Mutating a minibinder against a carrot zinc-binding domain protein

The target was the reverse transcriptase zinc-binding domain-containing protein from Daucus carota subsp. sativus.

Target sequence: MPKCAFFFWLAIKNRLLTKDKMRLFEMQVDPRCVLCNGGLESSHHLFSNCPFFAALRAESPVQFNADWDLCRTGAFFIGNTSRIKKRIGGLFIAVAIYHTWKERNFRIHNVGKHNSPSRVLLRVKEMVRERLFSCNSFKRMAANHPGIIPLLY

Starting binder: MIEIRFKSKSMGKVIAELTKVDDDTVSVKLKAESSGIKSIEAEFNLKDGTARAEEEPGKGAKEEVIDIAEIILQLLQMYFFPFD

Co-folded model of the target and the binder:
């Protein structure tokens, strides 16, 4: 999970090299978001307003704040969410950000080759399950919370 | 080889030349178009994220070199890490 943690940390710190920042560095780029048919790419767009990421966020086992700038302050979750659901949700959002960033990079380099949000979501859920099931502390916690496992599928 | 032009605060206009050496290694050559650091060569190991450099930047440029390393890592992800 070092790659997911790295890109999640960059997203939290507002240091992902989004096209608005690439333009500040005077890189020549089309500023449009490649993941959707509208909007200019920024971290706020990608993780708040972009329909691609919104489709991934909608499938989270916990409800996230839709405003990424509020999430960056630590206010990720909406409502009362159990400790185990927060652990799953935190991993889910980190993996979702990573795979959204990977798809964005892929589309910039491979014009006309797109993975749908549904296909990316499958990869997100697979990676979340792989990480959680490799963790003995999670397996012990899940044994005490039987409704948790269905949320990962 | 990929050539990327950008502007940094400490080094001015920079040209980064990225060349894949093997499956795990990319060579990075940074050239300044203005005064300051004239060139730096480094190899990045994509598996563990380590780097080796022939020359260290000056003391005053250390923070900017760290920021440039973050930019380079993200550009490496864009161009050299195809999706699974």
């Amino acid at each position: 999970m070092p790659k997911c943690a790295f890109f999640f940390w960059l997203a939290i710190k507002n240091r992902l090299l989004t096209k608005d920042k690439m333009r500040l560095f005077e890189m020549q780029v089309d500023p449009r978001c490649v993941l959707c048919n509208g909007g200019l790419e920024s971290s706020h767009h990608l993780f708040s307003n972009c329909p691609f990421f919104a489709a991934l966020r909608a499938e989270s086992p916990v409800q996230f704040n839709a405003d990424w700038d509020l999430c960056r302050t630590g206010a990720f979750f909406i409502g009362n969410t159990s400790r185990i659901k927060k652990r799953i949700g935190g991993l889910f959002i980190a993996v979702a950000i990573y795979h959204t960033w990977k798809e964005r990079n892929f589309r910039i380099h491979n014009v006309g080759k797109h993975n749908s949000p549904s296909r990316v979501l499958l990869r997100v859920k697979e990676m979340v399950r792989e990480r959680l099931f490799s963790c003995n502390s999670f397996k012990r916690m899940a044994a005490n919370h039987p409704g948790i496992i269905p949320l990962l599928y | 080889m990929i050539e990327i032009r950008f502007k940094s605060k400490s080094m001015g206009k920079v040209i980064a030349e990225l060349t894949k050496v093997d499956d795990d290694t990319v060579s990075v050559k940074l050239k300044a178009e203005s005064s300051g650091i004239k060139s730096i060569e480094a190899e990045f190991n994509l598996k563990d994220g380590t780097a080796r450099a022939e020359e260290e930047p000056g003391k005053g440029a250390k923070e900017e070199v760290i920021d440039i390393a973050e930019i380079i890592l993200q550009l490496l992800q864009m161009y050299f890490f195809p999706f699974d």

All structures and outcomes here were computational predictions, untested by experiment.

When R5T+F6N+F83Y went into the binder, predicted affinity fell. On the binder's first strand, Phe6 had rested against target Phe25 and Met27, while Arg5 only grazed the target and loop residue Phe83 made no steady contact. This candidate could not be placed reliably, so the loss of the ring at position 6 was only the likeliest explanation.

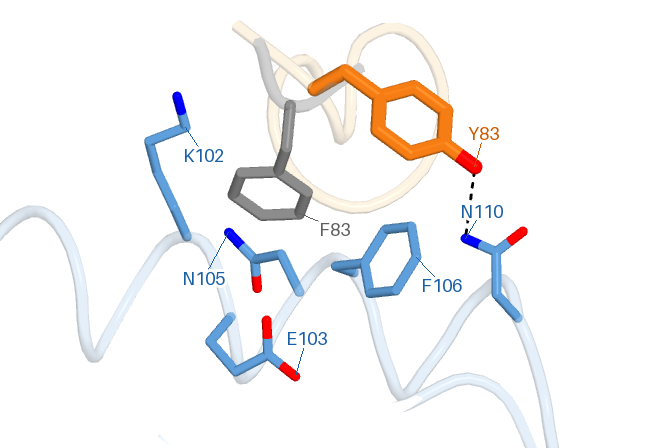
F83Y near target Lys102, Asn105 and Phe106, with the old side chain gray, the new one orange and target residues blue. Only one of the repeated predictions is pictured each time, with dashes for its possible hydrogen bonds; some don't hold up in repeat predictions, and the text doesn't count them.

Under D67W+I71W+Q74L, the modelled interface became weaker. These helix mutations removed Asp67's salt bridge to target Arg15, enlarged the side chain facing target Phe25, and took away the Gln74 amide that hydrogen-bonded to the target backbone at Arg15 and Leu17. No dependable pose emerged, suggesting that hydrophobic bulk could not replace those polar contacts.

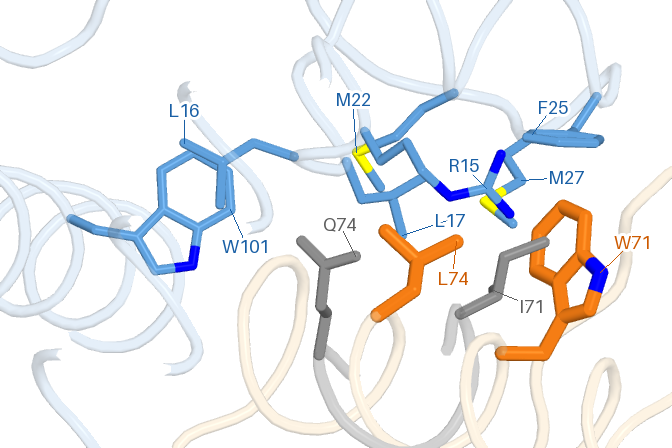
Q74L and I71W, laid onto the earlier pose, near target Arg15, Leu17 and Phe25.

Q77Y+F81G in the binder strengthened predicted binding, and this candidate became the parent sequence. Tyr77 kept the helix's contact with target Phe7, now offering it an aromatic ring. In the following loop, where Phe81 had made no steady contact, the Gly81 backbone hydrogen-bonded to target His109, and Pro82 settled against target Lys102. Glycine may have let the loop turn more favorably.

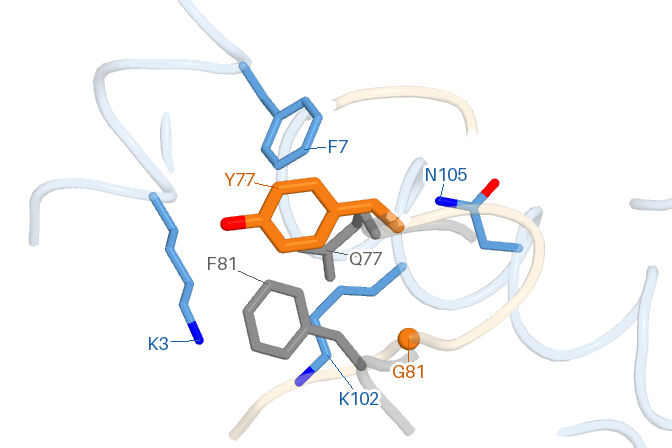
Q77Y and F81G with target Lys3, Phe7, Lys102 and Asn105.

With K7R+K9P added, computed affinity rose, and both were kept. Arg7 preserved the first strand's backbone hydrogen bond to target Phe25 and formed a salt bridge with target Glu26, which Lys7 had merely leaned on in the parent sequence. Pro9 brought a previously unengaged loop position against Phe25, plausibly because its nonpolar ring suited the aromatic face.

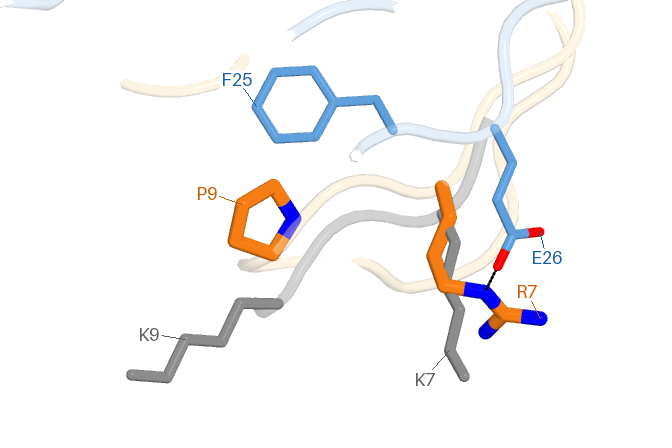
K7R and K9P beside target Phe25 and Glu26.

Under Y79T+F83D, the predicted interface weakened. Helix position 79 kept its backbone hydrogen bond to target His109, and position 83 still only brushed target Lys3. Elsewhere, binder Phe6 lost target Phe25, but other contacts appeared, including a salt bridge from Glu70 to target Lys13. The contacts gave no clear explanation.

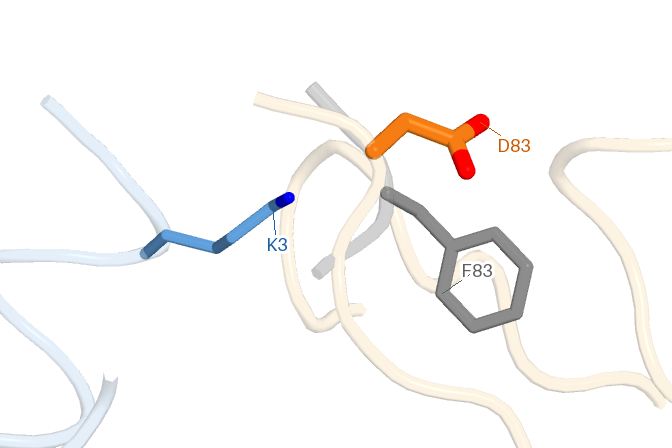
F83D beside target Lys3.

Q74E+M78L in the binder greatly weakened predicted binding. Gln74 had nestled among target Leu10, Leu16 and Leu17, and Met78, a helical turn along, against target Met22 and Asn105. No reliable pose remained. Glutamate lacks glutamine's hydrogen-bond donor and would have put a charge among the leucines, either of which could have been costly.

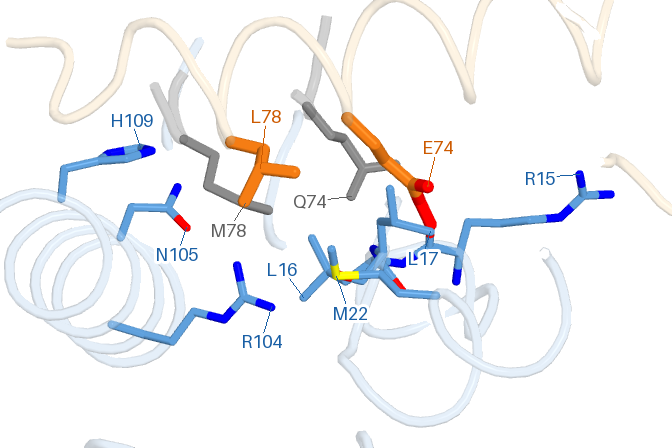
Q74E and M78L near target Arg15, Leu17, Met22 and Asn105.

When Q74N+Y77F+M78L went in, expected affinity fell sharply, again without a trustworthy pose. Asparagine retained an amide, but was perhaps too short to reach the target backbone. Position 77, previously against target Lys3 and Phe7, lost only its hydroxyl. Since M78L was again present, Gln74 could not yet be singled out.

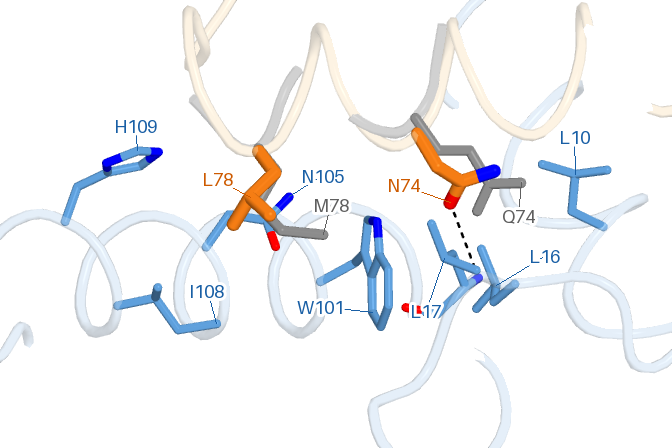
Q74N and M78L near target Leu10, Leu17, Asn105 and Ile108.

Under R5K+D67E+M78L, the modelled interface became stronger, and all three joined the parent sequence. Leu78 stayed against target Asn105 and exchanged Met22 for Ile108, a reasonable aliphatic partner. Lys5 remained peripheral, and Glu67 gave up the salt bridge to target Arg15. The source of the gain was uncertain, but leucine's acceptability here pointed to Gln74 in the two preceding losses.

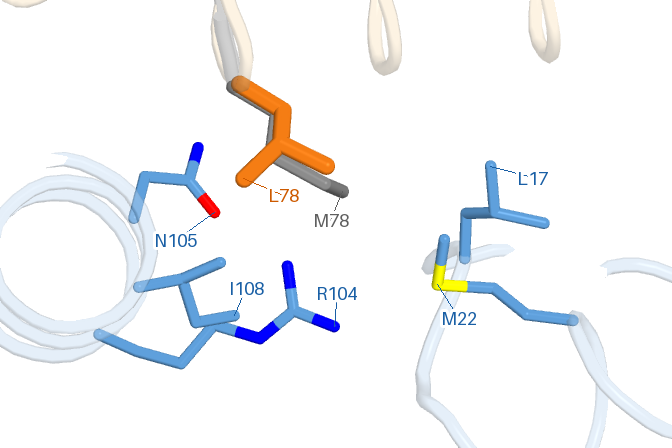
M78L among target Met22, Asn105 and Ile108.

R7A+D84V in the binder weakened computed binding. Ala7 held the backbone hydrogen bond to target Phe25 but lost the salt bridge to Glu26. At the binder's C terminus, Asp84 had bonded to target Tyr98 and Lys102, whereas valine lay against Lys3. The new packing apparently did not repay the lost polar interactions.

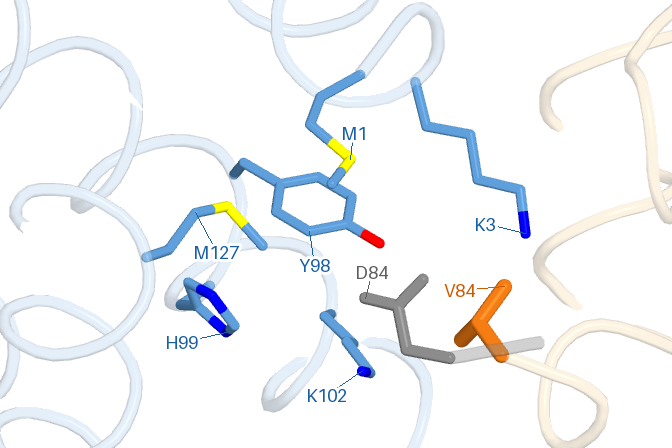
D84V near target Lys3, Tyr98 and Lys102.

With K5Q+L75F introduced, predicted affinity dropped. Position 5 stayed at the margin of the interface. On the helix, Phe75 retained leucine's contacts with target Leu17 and Met27 and also reached Met22. That extra contact did not explain the decline, although the rigid ring may have crowded this hydrophobic patch.

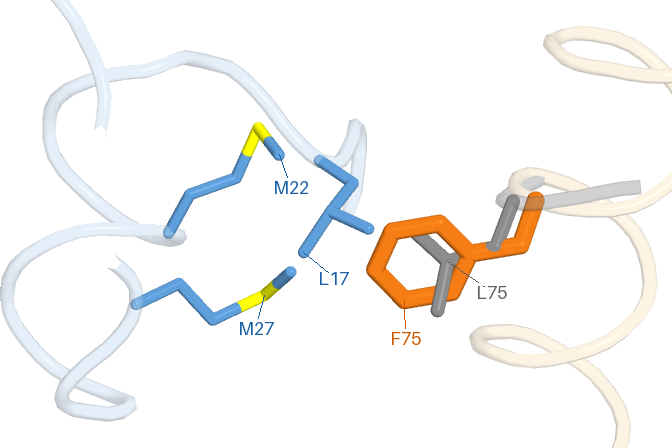
L75F against target Leu17, Met22 and Met27.

Under F6L+E70S, the computed interface grew weaker. Binder Leu6 reached target Met27 but no longer Phe25. On the helix, Glu70 had lain across target Leu10 and paired with Lys13 and Arg15, while the short, neutral serine hardly reached that surface. Either loss could have mattered.

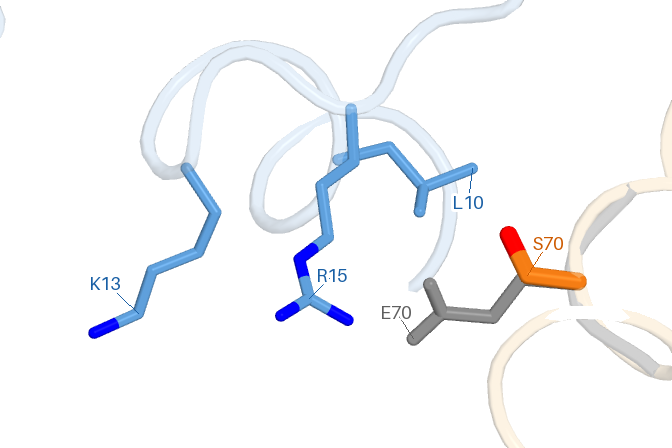
E70S near target Leu10, Lys13 and Arg15.

E17T+S39T+L73Q in the binder strengthened predicted binding and were carried forward. Positions 17 and 39, on the second and fourth strands, had no steady target contact before or after. Helix residue Gln73 lay against target Phe6, as leucine had, and binder Asp84 lost its salt bridge to target Lys102. Nothing in these contacts accounted for the gain.

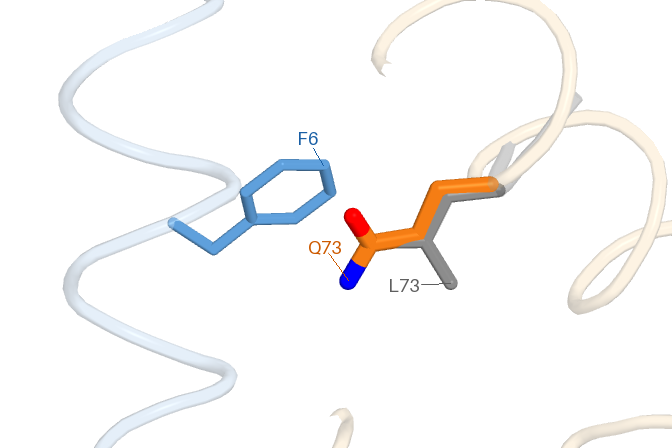
L73Q beside target Phe6.

When F6L+E70W went into the binder, modelled affinity fell. Trp70 found target Trp9 but abandoned Leu10, Lys13 and Arg15. Leu6 again missed target Phe25, as did Pro9, although Ile71 gained target Leu17. An aromatic contact seemed a poor trade for glutamate's charge pairing, but F6L accompanied both mutations of Glu70 and clouded that reading.

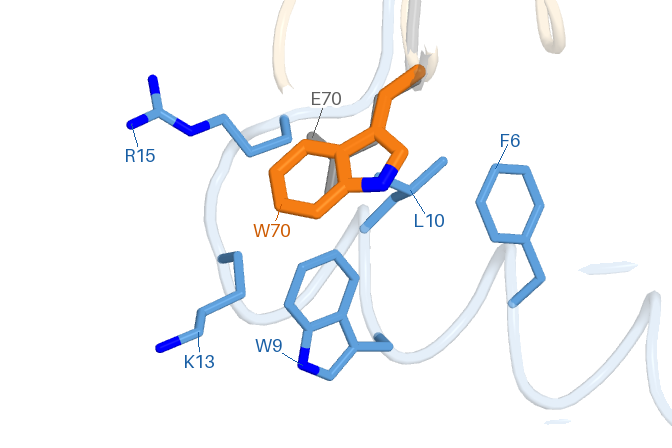
E70W near target Trp9, Leu10, Lys13 and Arg15.

Under I71V+Q74F, the predicted interface became far weaker, and the binder had no convincing placement. Valine shortened the side chain that had touched target Phe25, while phenylalanine could not make Gln74's hydrogen bonds to the target backbone. The earlier mutations at position 74 made it the stronger suspect.

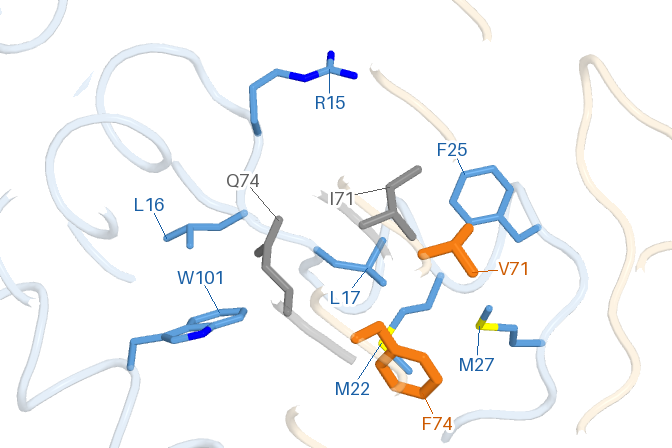
Q74F and I71V near target Arg15, Leu17 and Phe25.

F6V+K47R in the binder reduced expected binding. Val6 kept target Phe25 but lost Met27, and Pro9 slipped off Phe25. Loop position 47 lost its glancing contact with target Lys3. Binder Glu67 gained a salt bridge to target Arg15 and Ile71 reached target Leu17, evidently without compensating. Spanning both Phe25 and Met27 seemed to take phenylalanine's larger ring.

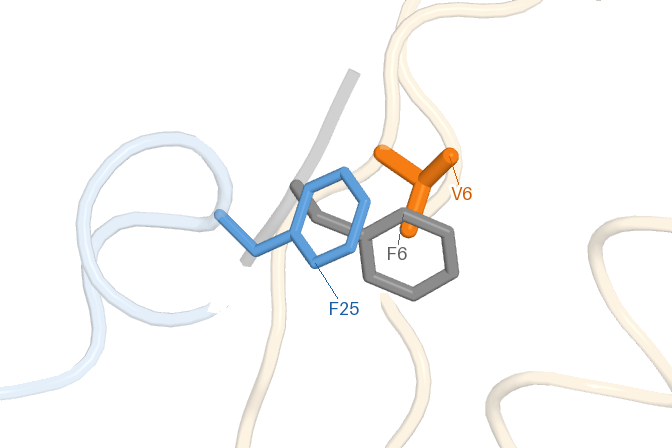
F6V beside target Phe25, with the old binder laid onto the new pose.

With L75I+G81S in place, computed affinity declined. Ile75 touched target Leu17 but no longer Met27, perhaps because it branches closer to the backbone. Position 81 had no steady target contact in either the parent sequence or this candidate, though serine might have restricted the loop.

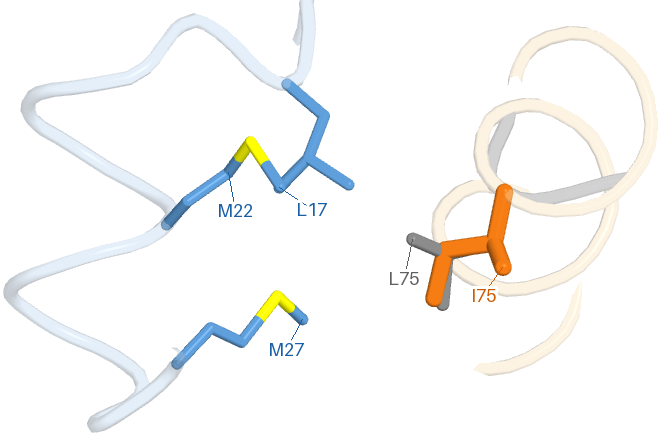
L75I near target Leu17, Met22 and Met27.

Under A32L+I68L, the modelled interface strengthened, and both entered the parent sequence. Neither position, on the third strand and the helix respectively, engaged the target steadily before or after, but binder Asp84 regained its salt bridge to target Lys102. An indirect effect through the binder's own packing was possible, though the contacts did not establish it.

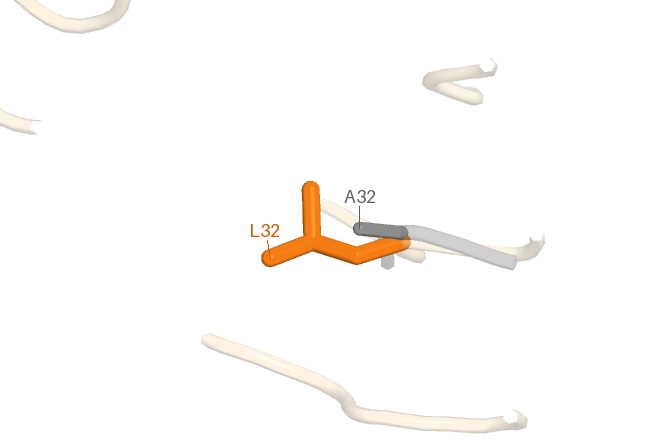
A32L, with no target residue close enough to be drawn.

P9I+E67D+I71V in the binder greatly weakened predicted binding. Ile9 lost proline's contact with target Phe25, while Val71 still touched that ring with a smaller side chain. Asp67 formed a salt bridge with target Arg15, where Glu67 had simply rested, but binder Glu63 lost its own. With one bridge traded for another, poorer coverage of Phe25 was a plausible cause.

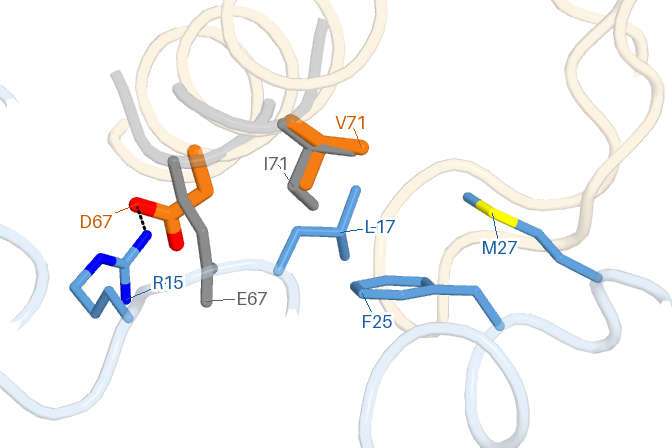
I71V and E67D near target Arg15, Leu17, Phe25 and Met27.

The best design was the candidate that added A32L+I68L to the retained Q77Y+F81G, K7R+K9P, R5K+D67E+M78L and E17T+S39T+L73Q. It was predicted to bind far better than the starting binder, with a confidently modelled interface.

Final sequence: MIEIKFRSPSMGKVIATLTKVDDDTVSVKLKLESSGIKTIEAEFNLKDGTARAEEEPGKGAKEEVIELAEIIQQLLYLYFGPFD

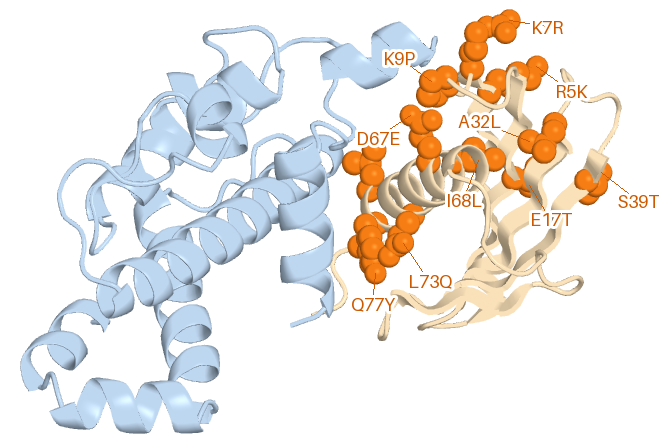
The final complex, with the target pale blue, the binder pale orange and side chains that differ from the start as orange spheres.

Above all, the predictions favored glutamine at binder position 74, lying among the target's leucines and hydrogen-bonding to its backbone at Arg15 and Leu17. They also favored closely fitted nonpolar side chains, Phe6, Pro9, Ile71 and Leu75, over the target patch of Leu17, Phe25 and Met27. Further along the helix, an aromatic Tyr77 suited target Phe7, and an aliphatic Leu78 suited target Ile108. Complementary charges completed the interface: Arg7 for target Glu26, Glu70 for target Lys13 and Arg15, Glu63 for that same arginine, and Asp84 for target Lys102.

The predictions went against candidates that replaced Gln74, even with glutamate or asparagine, shrank binder Phe6, reshaped Leu75, or removed the charges at 7, 70 and 84. A salt bridge from position 67 appeared dispensable. Because every candidate carried several mutations, each of these preferences remained an inference.